Side-chain variants of a nanobody against a MafI family immunity protein

The starting design is a nanobody that lays its three CDR loops and part of its framework against the helices of a MafI family immunity protein from Cupriavidus. Every complex described here is a computer model, and every binding outcome is predicted rather than measured.

Target: MSELSTVEAILAAVLDEVVSAFPDDTVKNVQNLLDHGEPGIALETLCTQLVEYRLEVSPEIKSRLRAAADLMGMSITDLDGPSCQL

Starting design: QVQLQESGGGLVQPGGSLRLSCAASGFTDKIIASYWVRQAPEKGLEWVSTITETRGNTYYKESVKGRFTVSRDNAKNTLYLQMNSLKPEDAAQYYCATLTEDPSGEVSDYRGQGTQVTVSS

Here is the predicted structure of the unmutated complex.
């Protein structure tokens, strides 16, 4: 669907903004998921890791994550953690 | 008014190359990413490649990795897609697209009219 292409682009922009935030291979793993057309898993992985590392993200980043979740019809429960409160 | 104008499509033999261009104008909001999508007959839109505004990182669908290169010339406000080693499955209408964000954080997505890439055997 055309909205998945938009989701891929949104998540790429988010990943670019948080590329230095993770001390592990999270960025590489999420990028690989995007490269293989798995944006739902990519979003879930990114938000889980933001919560696990308790990283603060800007309101713009949260808005982009919410937009991506909405386009995919995903539950935002995983996004409601301390780092992903949408 | 936002305008995205693609060009550079055409007919090419398998193994050939094409360079697509997308001239952008009229954007007043912050551009956060630019990307290419394509649509083959009887298929939906398929994401191809993205380049981000802040760091300029590039992302590619696995099937085009190593063959396609996305780039941007900010002085000309132009997005490019260099397509090498073209295959029949790459034949599609290619669209450039731009994501923007307004001051309130709202994301908008703009898409051009497309340019046709045909790969003949």
């Amino acid at each position: 669907m055309s909205e998945l292409s938009t989701v891929e682009a949104i998540l790429a922009a988010v990943l670019d903004e948080v590329v230095s935030a993770f001390p592990d291979d999270t960025v590489k793993n999420v990028q690989n998921l995007l490269d293989h057309g798995e944006p739902g898993i990519a979003l879930e992985t990114l938000c889980t890791q933001l919560v696990e590392y308790r990283l603060e993200v800007s309101p713009e980043i949260k808005s982009r994550l919410r937009a991506a979740a909405d386009l995919m019809g995903m539950s935002i429960t995983d996004l409601d953690g301390p780092s992903c409160q949408l | 008014q936002v305008q995205l104008q693609e060009s550079g499509g055409g007919l090419v033999q398998p193994g050939g190359s094409l360079r697509l261009s997308c001239a952008a104008s009229g954007f007043t909001d912050k551009i956060i990413a630019s990307y290419w999508v394509r649509q083959a007959p009887e298929k939906g839109l398929e994401w191809v490649s993205t380049i981000t505004e802040t760091r300029g990182n590039t992302y590619y669908k696995e099937s085009v990795k190593g063959r396609f290169t996305v780039s941007r010339d900010n002085a000309k406000n132009t997005l490019y897609l260099q397509m090498n080693s073209l295959k029949p499955e790459d034949a599609a209408q290619y669209y450039c697209a731009t994501l923007t964000e307004d001051p309130s954080g709202e994301v908008s997505d703009y898409r051009g009219q497309g340019t046709q890439v045909t790969v003949s055997s």

Numbering is sequential along each chain and follows no antibody scheme. CDR2 meets the target's acidic Asp16 and Glu17, while CDR1 and CDR3 span its Thr6, Ala9 and Arg64. Framework Lys65 forms a salt bridge with target Asp35. Each variant carries swaps in the binder and is compared with the reference, the best design so far, which is initially the starting design.

T52Y replaces a CDR2 threonine that touches target Ala13 and hydrogen-bonds to Asp16. The variant ranks lower. It has no reliable pose, perhaps because the ring cannot fit where the threonine sat.

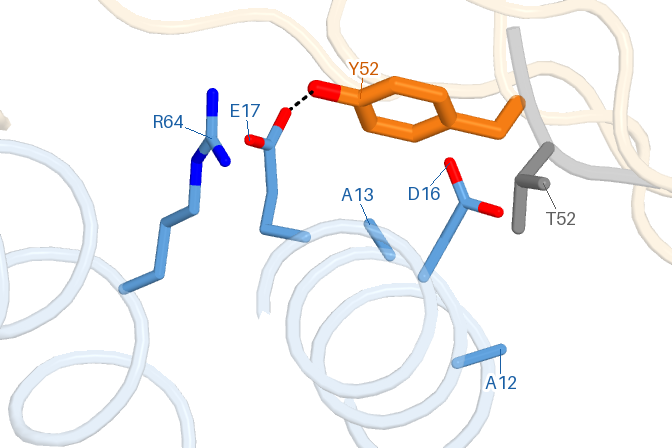
T52Y near target Ala13, Asp16 and Glu17, with the old side chain gray, the new one orange and target residues blue. Throughout, dashed lines are the polar contacts of just the one model drawn; a bond that most other predictions lack is treated as absent in the text.

T54A/P103S changes a CDR2 threonine hydrogen-bonded to target Glu17 and a CDR3 proline with no lasting contact. It ranks about the same and is not kept. Ala54 only grazes target Asp16 and Glu17, and Ser103 finds no steady partner, suggesting that the hydrogen bond contributes little.

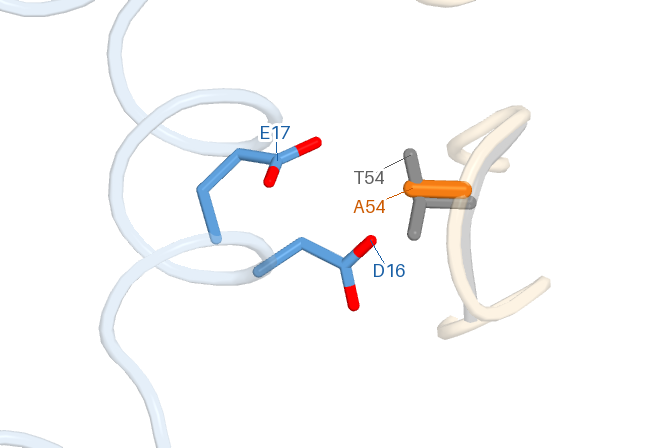
T54A beside target Asp16 and Glu17.

I32L/T54K alters the same threonine and a CDR1 isoleucine resting against target Arg64. This variant is expected to be a much stronger binder and becomes the reference. Leu32 keeps the Arg64 contact, Lys54 forms a salt bridge with target Glu17, and framework Trp47 and Tyr60 gain contacts with target Asp35. Charge pairing is a plausible cause, although neither swap is tested alone.

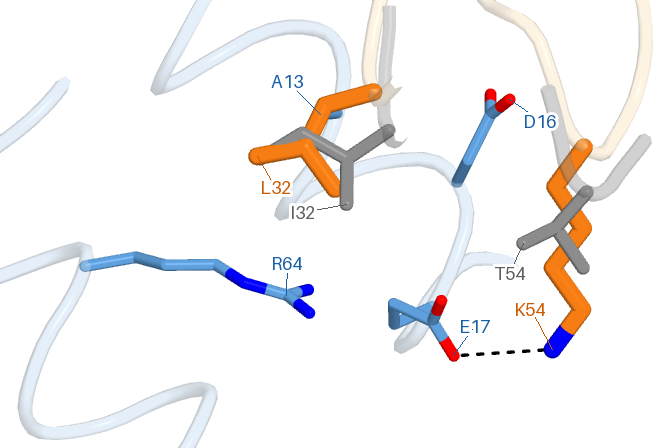
I32L/T54K with target Asp16, Glu17 and Arg64.

R55H replaces a CDR2 arginine that hydrogen-bonds with target Asp16 and lies against Val19. The result is a far poorer predicted binder. Histidine still bonds to Asp16 but loses Val19, so arginine's reach may matter, as may its charge beside an acidic patch.

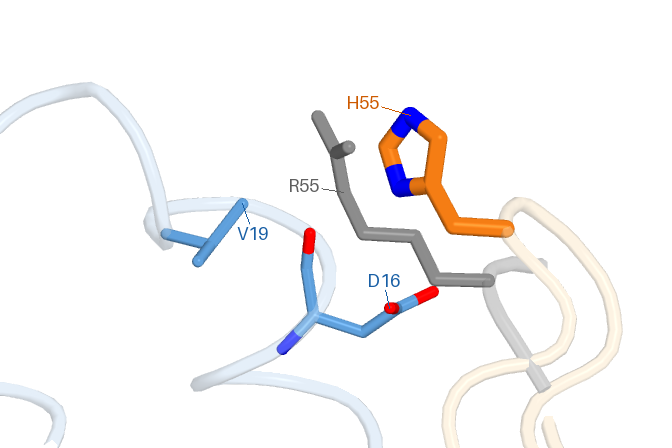
R55H beside target Asp16 and Val19.

In CDR3, L99P/E101R changes the leucine covering target Ala9 and Ile10 and the glutamate paired with target Arg64. It ranks far lower, and the model cannot place it with confidence. Proline may distort the loop and arginine may repel Arg64, but their effects cannot be separated.

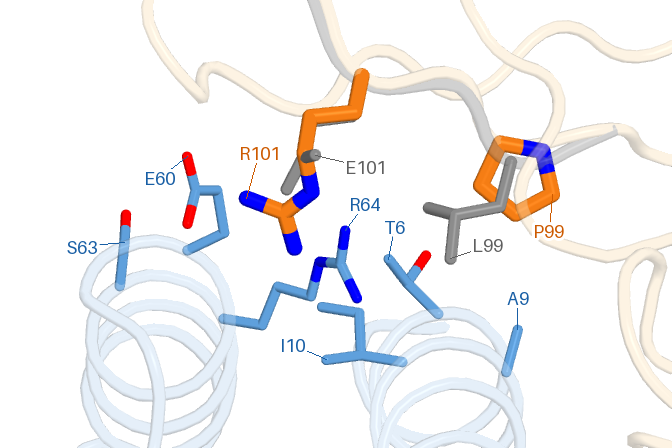
L99P/E101R laid onto the reference pose, with target Ala9, Ile10 and Arg64.

L99H changes only the leucine over target Ala9 and Ile10. By the model, this variant is much less likely to bind. No dependable pose emerges, and a polar ring probably suits this nonpolar patch poorly.

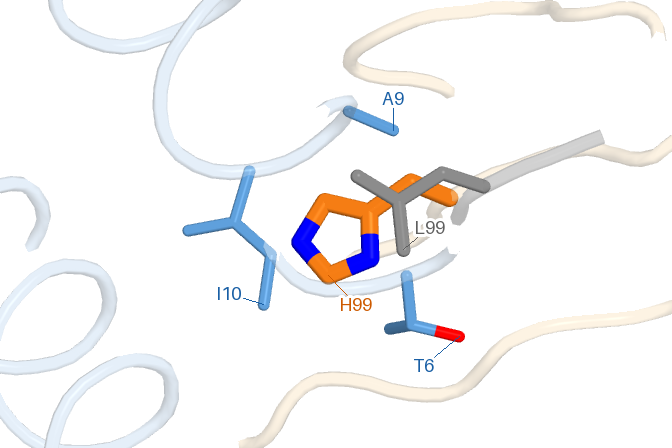
L99H near target Thr6, Ala9 and Ile10.

T52M/G105T replaces the threonine that now touches target Ala12 and Asp16, along with a CDR3 glycine that brushes target Ser63. It is expected to be a weaker binder. The nanobody docks differently, with Met52 against target Ala67 and Asp70 and Thr105 just reaching target Ala9. Either larger side chain could disfavor the original arrangement.

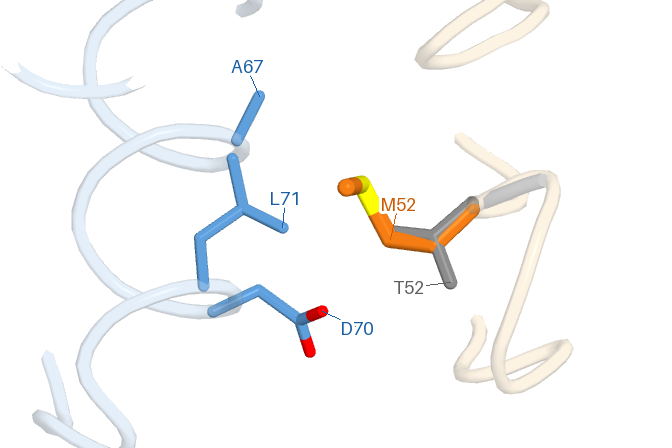
T52M with the two binders superimposed, near target Ala67, Asp70 and Leu71.

L99F puts an aromatic ring in place of the leucine on target Ala9 and Ile10. The variant ranks far lower and lacks a trustworthy pose. Since phenylalanine is also nonpolar, the site appears to select for leucine's size and shape.

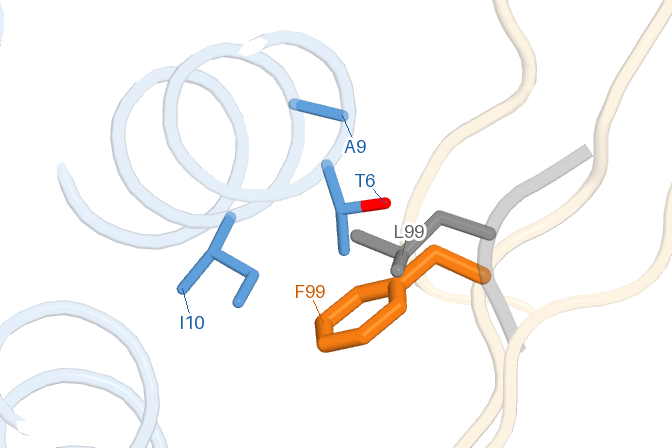
L99F beside target Thr6, Ala9 and Ile10.

T52L/T58N replaces two CDR2 threonines, the first bonded to target Asp16 and the second, through its backbone, to target Gln31. It is a much poorer predicted binder, with no settled pose. Leucine cannot supply Thr52's hydrogen bond, and all three replacements there fit a preference for a small polar residue, though Asn58 may contribute.

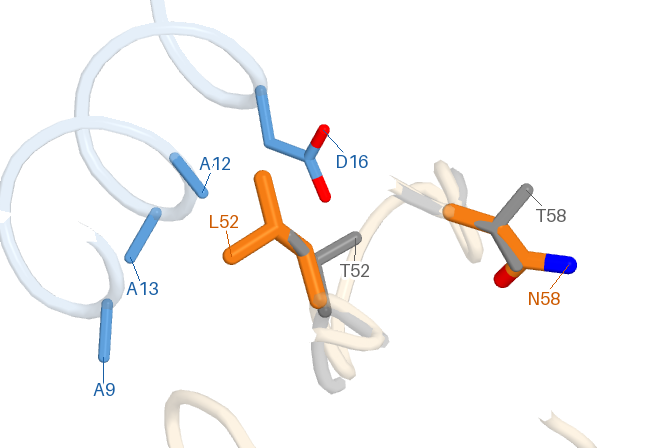
T52L/T58N laid onto the reference pose, with target Ala12, Ala13 and Asp16.

E101S/D109Y changes the CDR3 residues that make a salt bridge to target Arg64 and a hydrogen bond to target Thr6. The model finds it far less likely to bind. Its placement is uncertain, and either the missing charge pair or the added ring could be responsible.

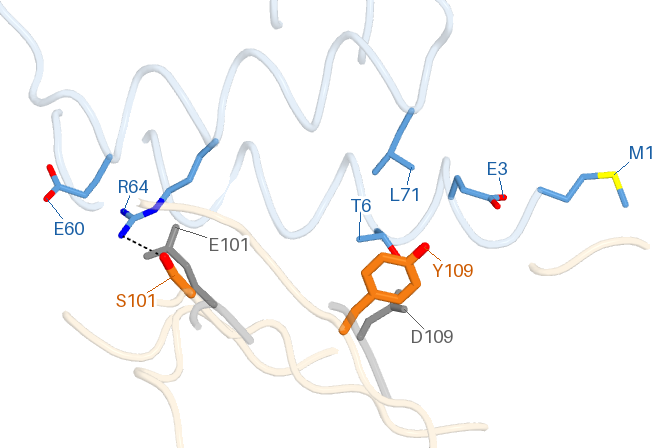
E101S/D109Y with target Thr6, Glu60 and Arg64.

E101W alone replaces the glutamate paired with target Arg64. Much weaker binding is expected. Tryptophan lies against target Ser63 and Arg64, and binder Val107 reaches target Ile10, but this packing apparently cannot stand in for the salt bridge.

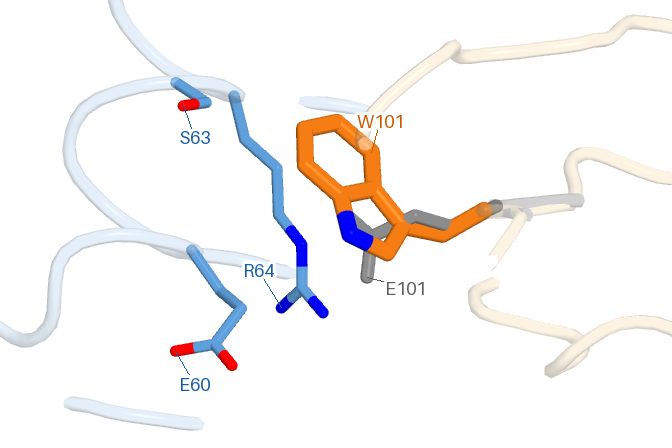
E101W near target Glu60, Ser63 and Arg64.

Y35N shortens a CDR1 tyrosine that rests on target Ser5 and Ala9. It ranks lower. Asparagine hardly reaches Ala9, and binder Trp47 and Tyr60 lose target Asp35, suggesting that the ring helps seat the neighboring framework.

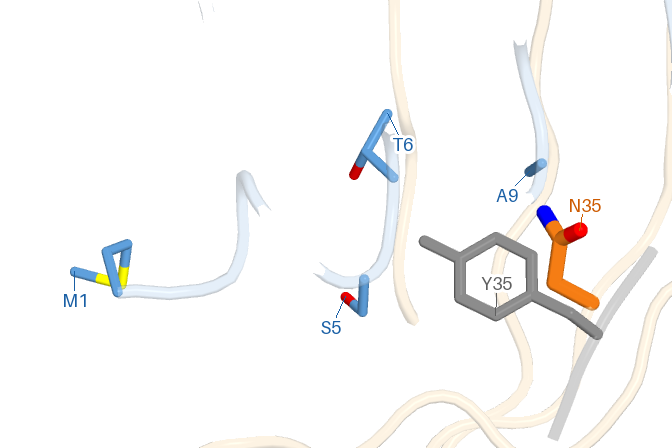
Y35N beside target Ser5, Thr6 and Ala9.

R55N/L99F replaces the arginine on target Asp16 and Val19 together with the leucine on target Ala9 and Ile10. This is a far poorer predicted binder, and it has no reliable pose. L99F alone produces a large drop, so the effect of Asn55 remains unknown.

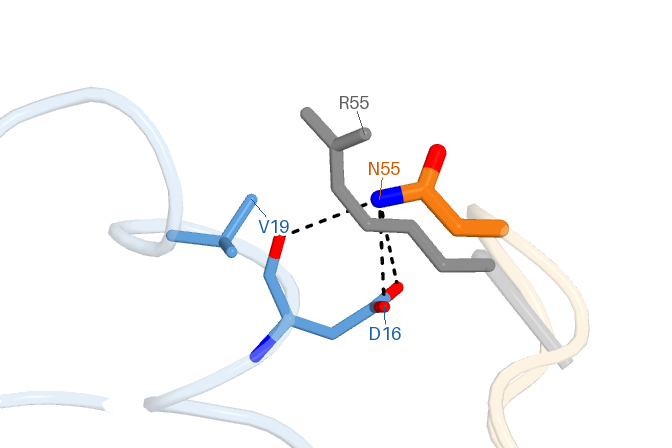
R55N with target Asp16 and Val19.

T50M lengthens a CDR2 threonine that only skims target Ala9 and Ala12. The variant ranks far lower. Methionine packs against both alanines, but binder Trp47 loses target Ser5 and Asp35, and binder Tyr60 loses its bond to Asp35. The extra bulk may wedge the framework away.

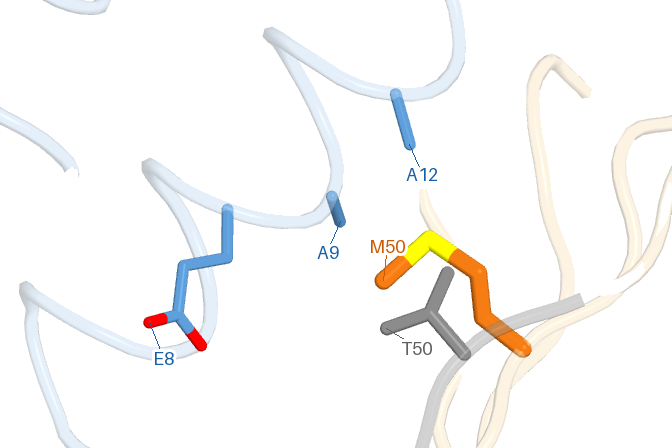
T50M near target Glu8, Ala9 and Ala12.

D109S trims the aspartate hydrogen-bonded to target Thr6. Predicted binding is about unchanged, and the reference stays. Serine makes only glancing contact with target Met1 and Thr6, while binder Arg111 gains a salt bridge to target Glu3. The original bond may be dispensable, or the new contacts may offset its loss.

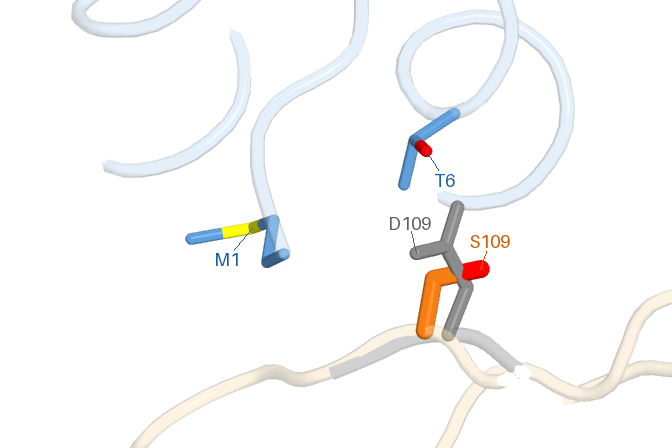
D109S beside target Met1 and Thr6.

L32D puts an acid in place of the leucine against target Arg64. By the model, binding is much less likely, and no clear pose is found. Although aspartate could in principle pair with arginine, this position seems to need nonpolar packing, which both leucine and isoleucine offer.

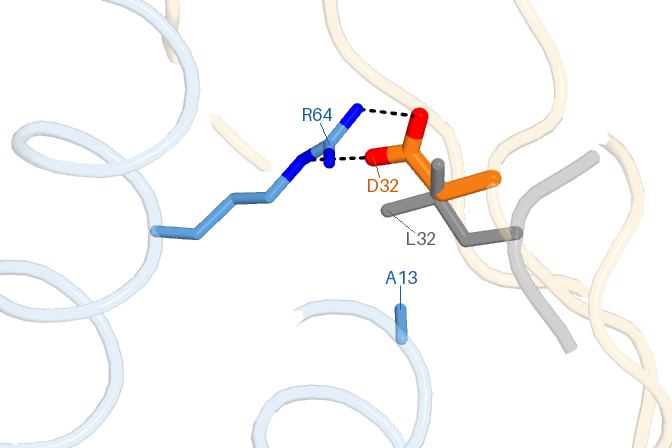
L32D with target Ala13 and Arg64.

Y35Q/D109W replaces the tyrosine on target Ser5 and Ala9 and the aspartate on target Thr6. It is expected to be a weaker binder. Gln35 hydrogen-bonds to Ser5 and Trp109 covers target Met1, Thr6 and Ala9, yet binder Trp47 loses target Ser5 and Asp35. The resemblance to Y35N points to the missing tyrosine ring without isolating it.

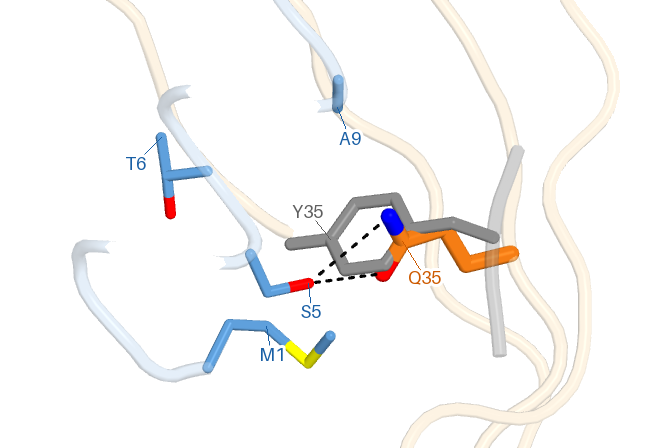
Y35Q near target Ser5, Thr6 and Ala9.

N57T replaces a CDR2 asparagine hydrogen-bonded to target Asp16. The variant ranks higher and becomes the reference. Threonine keeps that bond, while binder Trp47 and Thr50 gain hydrogen bonds to target Glu8 and binder Glu62 leaves target Asp35 and His36. The local contact does not explain the gain, which may come from a small shift in seating.

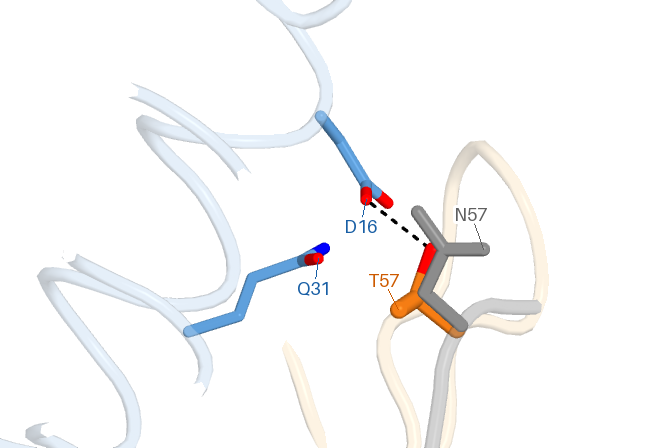
N57T beside target Asp16 and Gln31.

The best design overall carries I32L/T54K/N57T. It ranks far higher than the starting design, and its interface is predicted with confidence.

Final design: QVQLQESGGGLVQPGGSLRLSCAASGFTDKILASYWVRQAPEKGLEWVSTITEKRGTTYYKESVKGRFTVSRDNAKNTLYLQMNSLKPEDAAQYYCATLTEDPSGEVSDYRGQGTQVTVSS

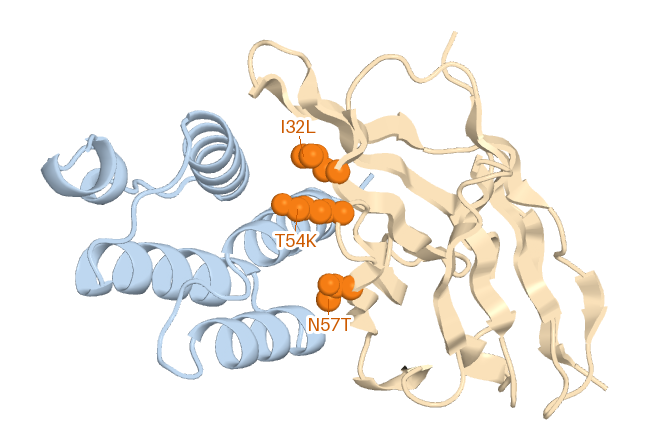
The whole final complex, with the target pale blue, the binder pale orange and the side chains that differ from the start as orange spheres.

Against this target, the predictions favor a CDR2 that complements the acidic Asp16 and Glu17, with compact hydrogen-bonding threonines at binder positions 52 and 57 and long, positive side chains at 54 and 55. Target Arg64 is best met by an acid at binder position 101 and an aliphatic residue at 32. The target's Ser5, Ala9 and Ile10 suit the binder's Tyr35 and Leu99, while framework Trp47, Tyr60 and Lys65 extend the interface to target Asp35.

Binder position 109 tolerates serine, and position 103 appears to as well. The predictions disfavor bulk at 50 or 52, rings at 99, an acid at 32, smaller polar residues at 35 and loss of the acid at 101. Added packing is not expected to help when it costs the salt bridge to target Arg64 or loosens the framework's contact with target Asp35.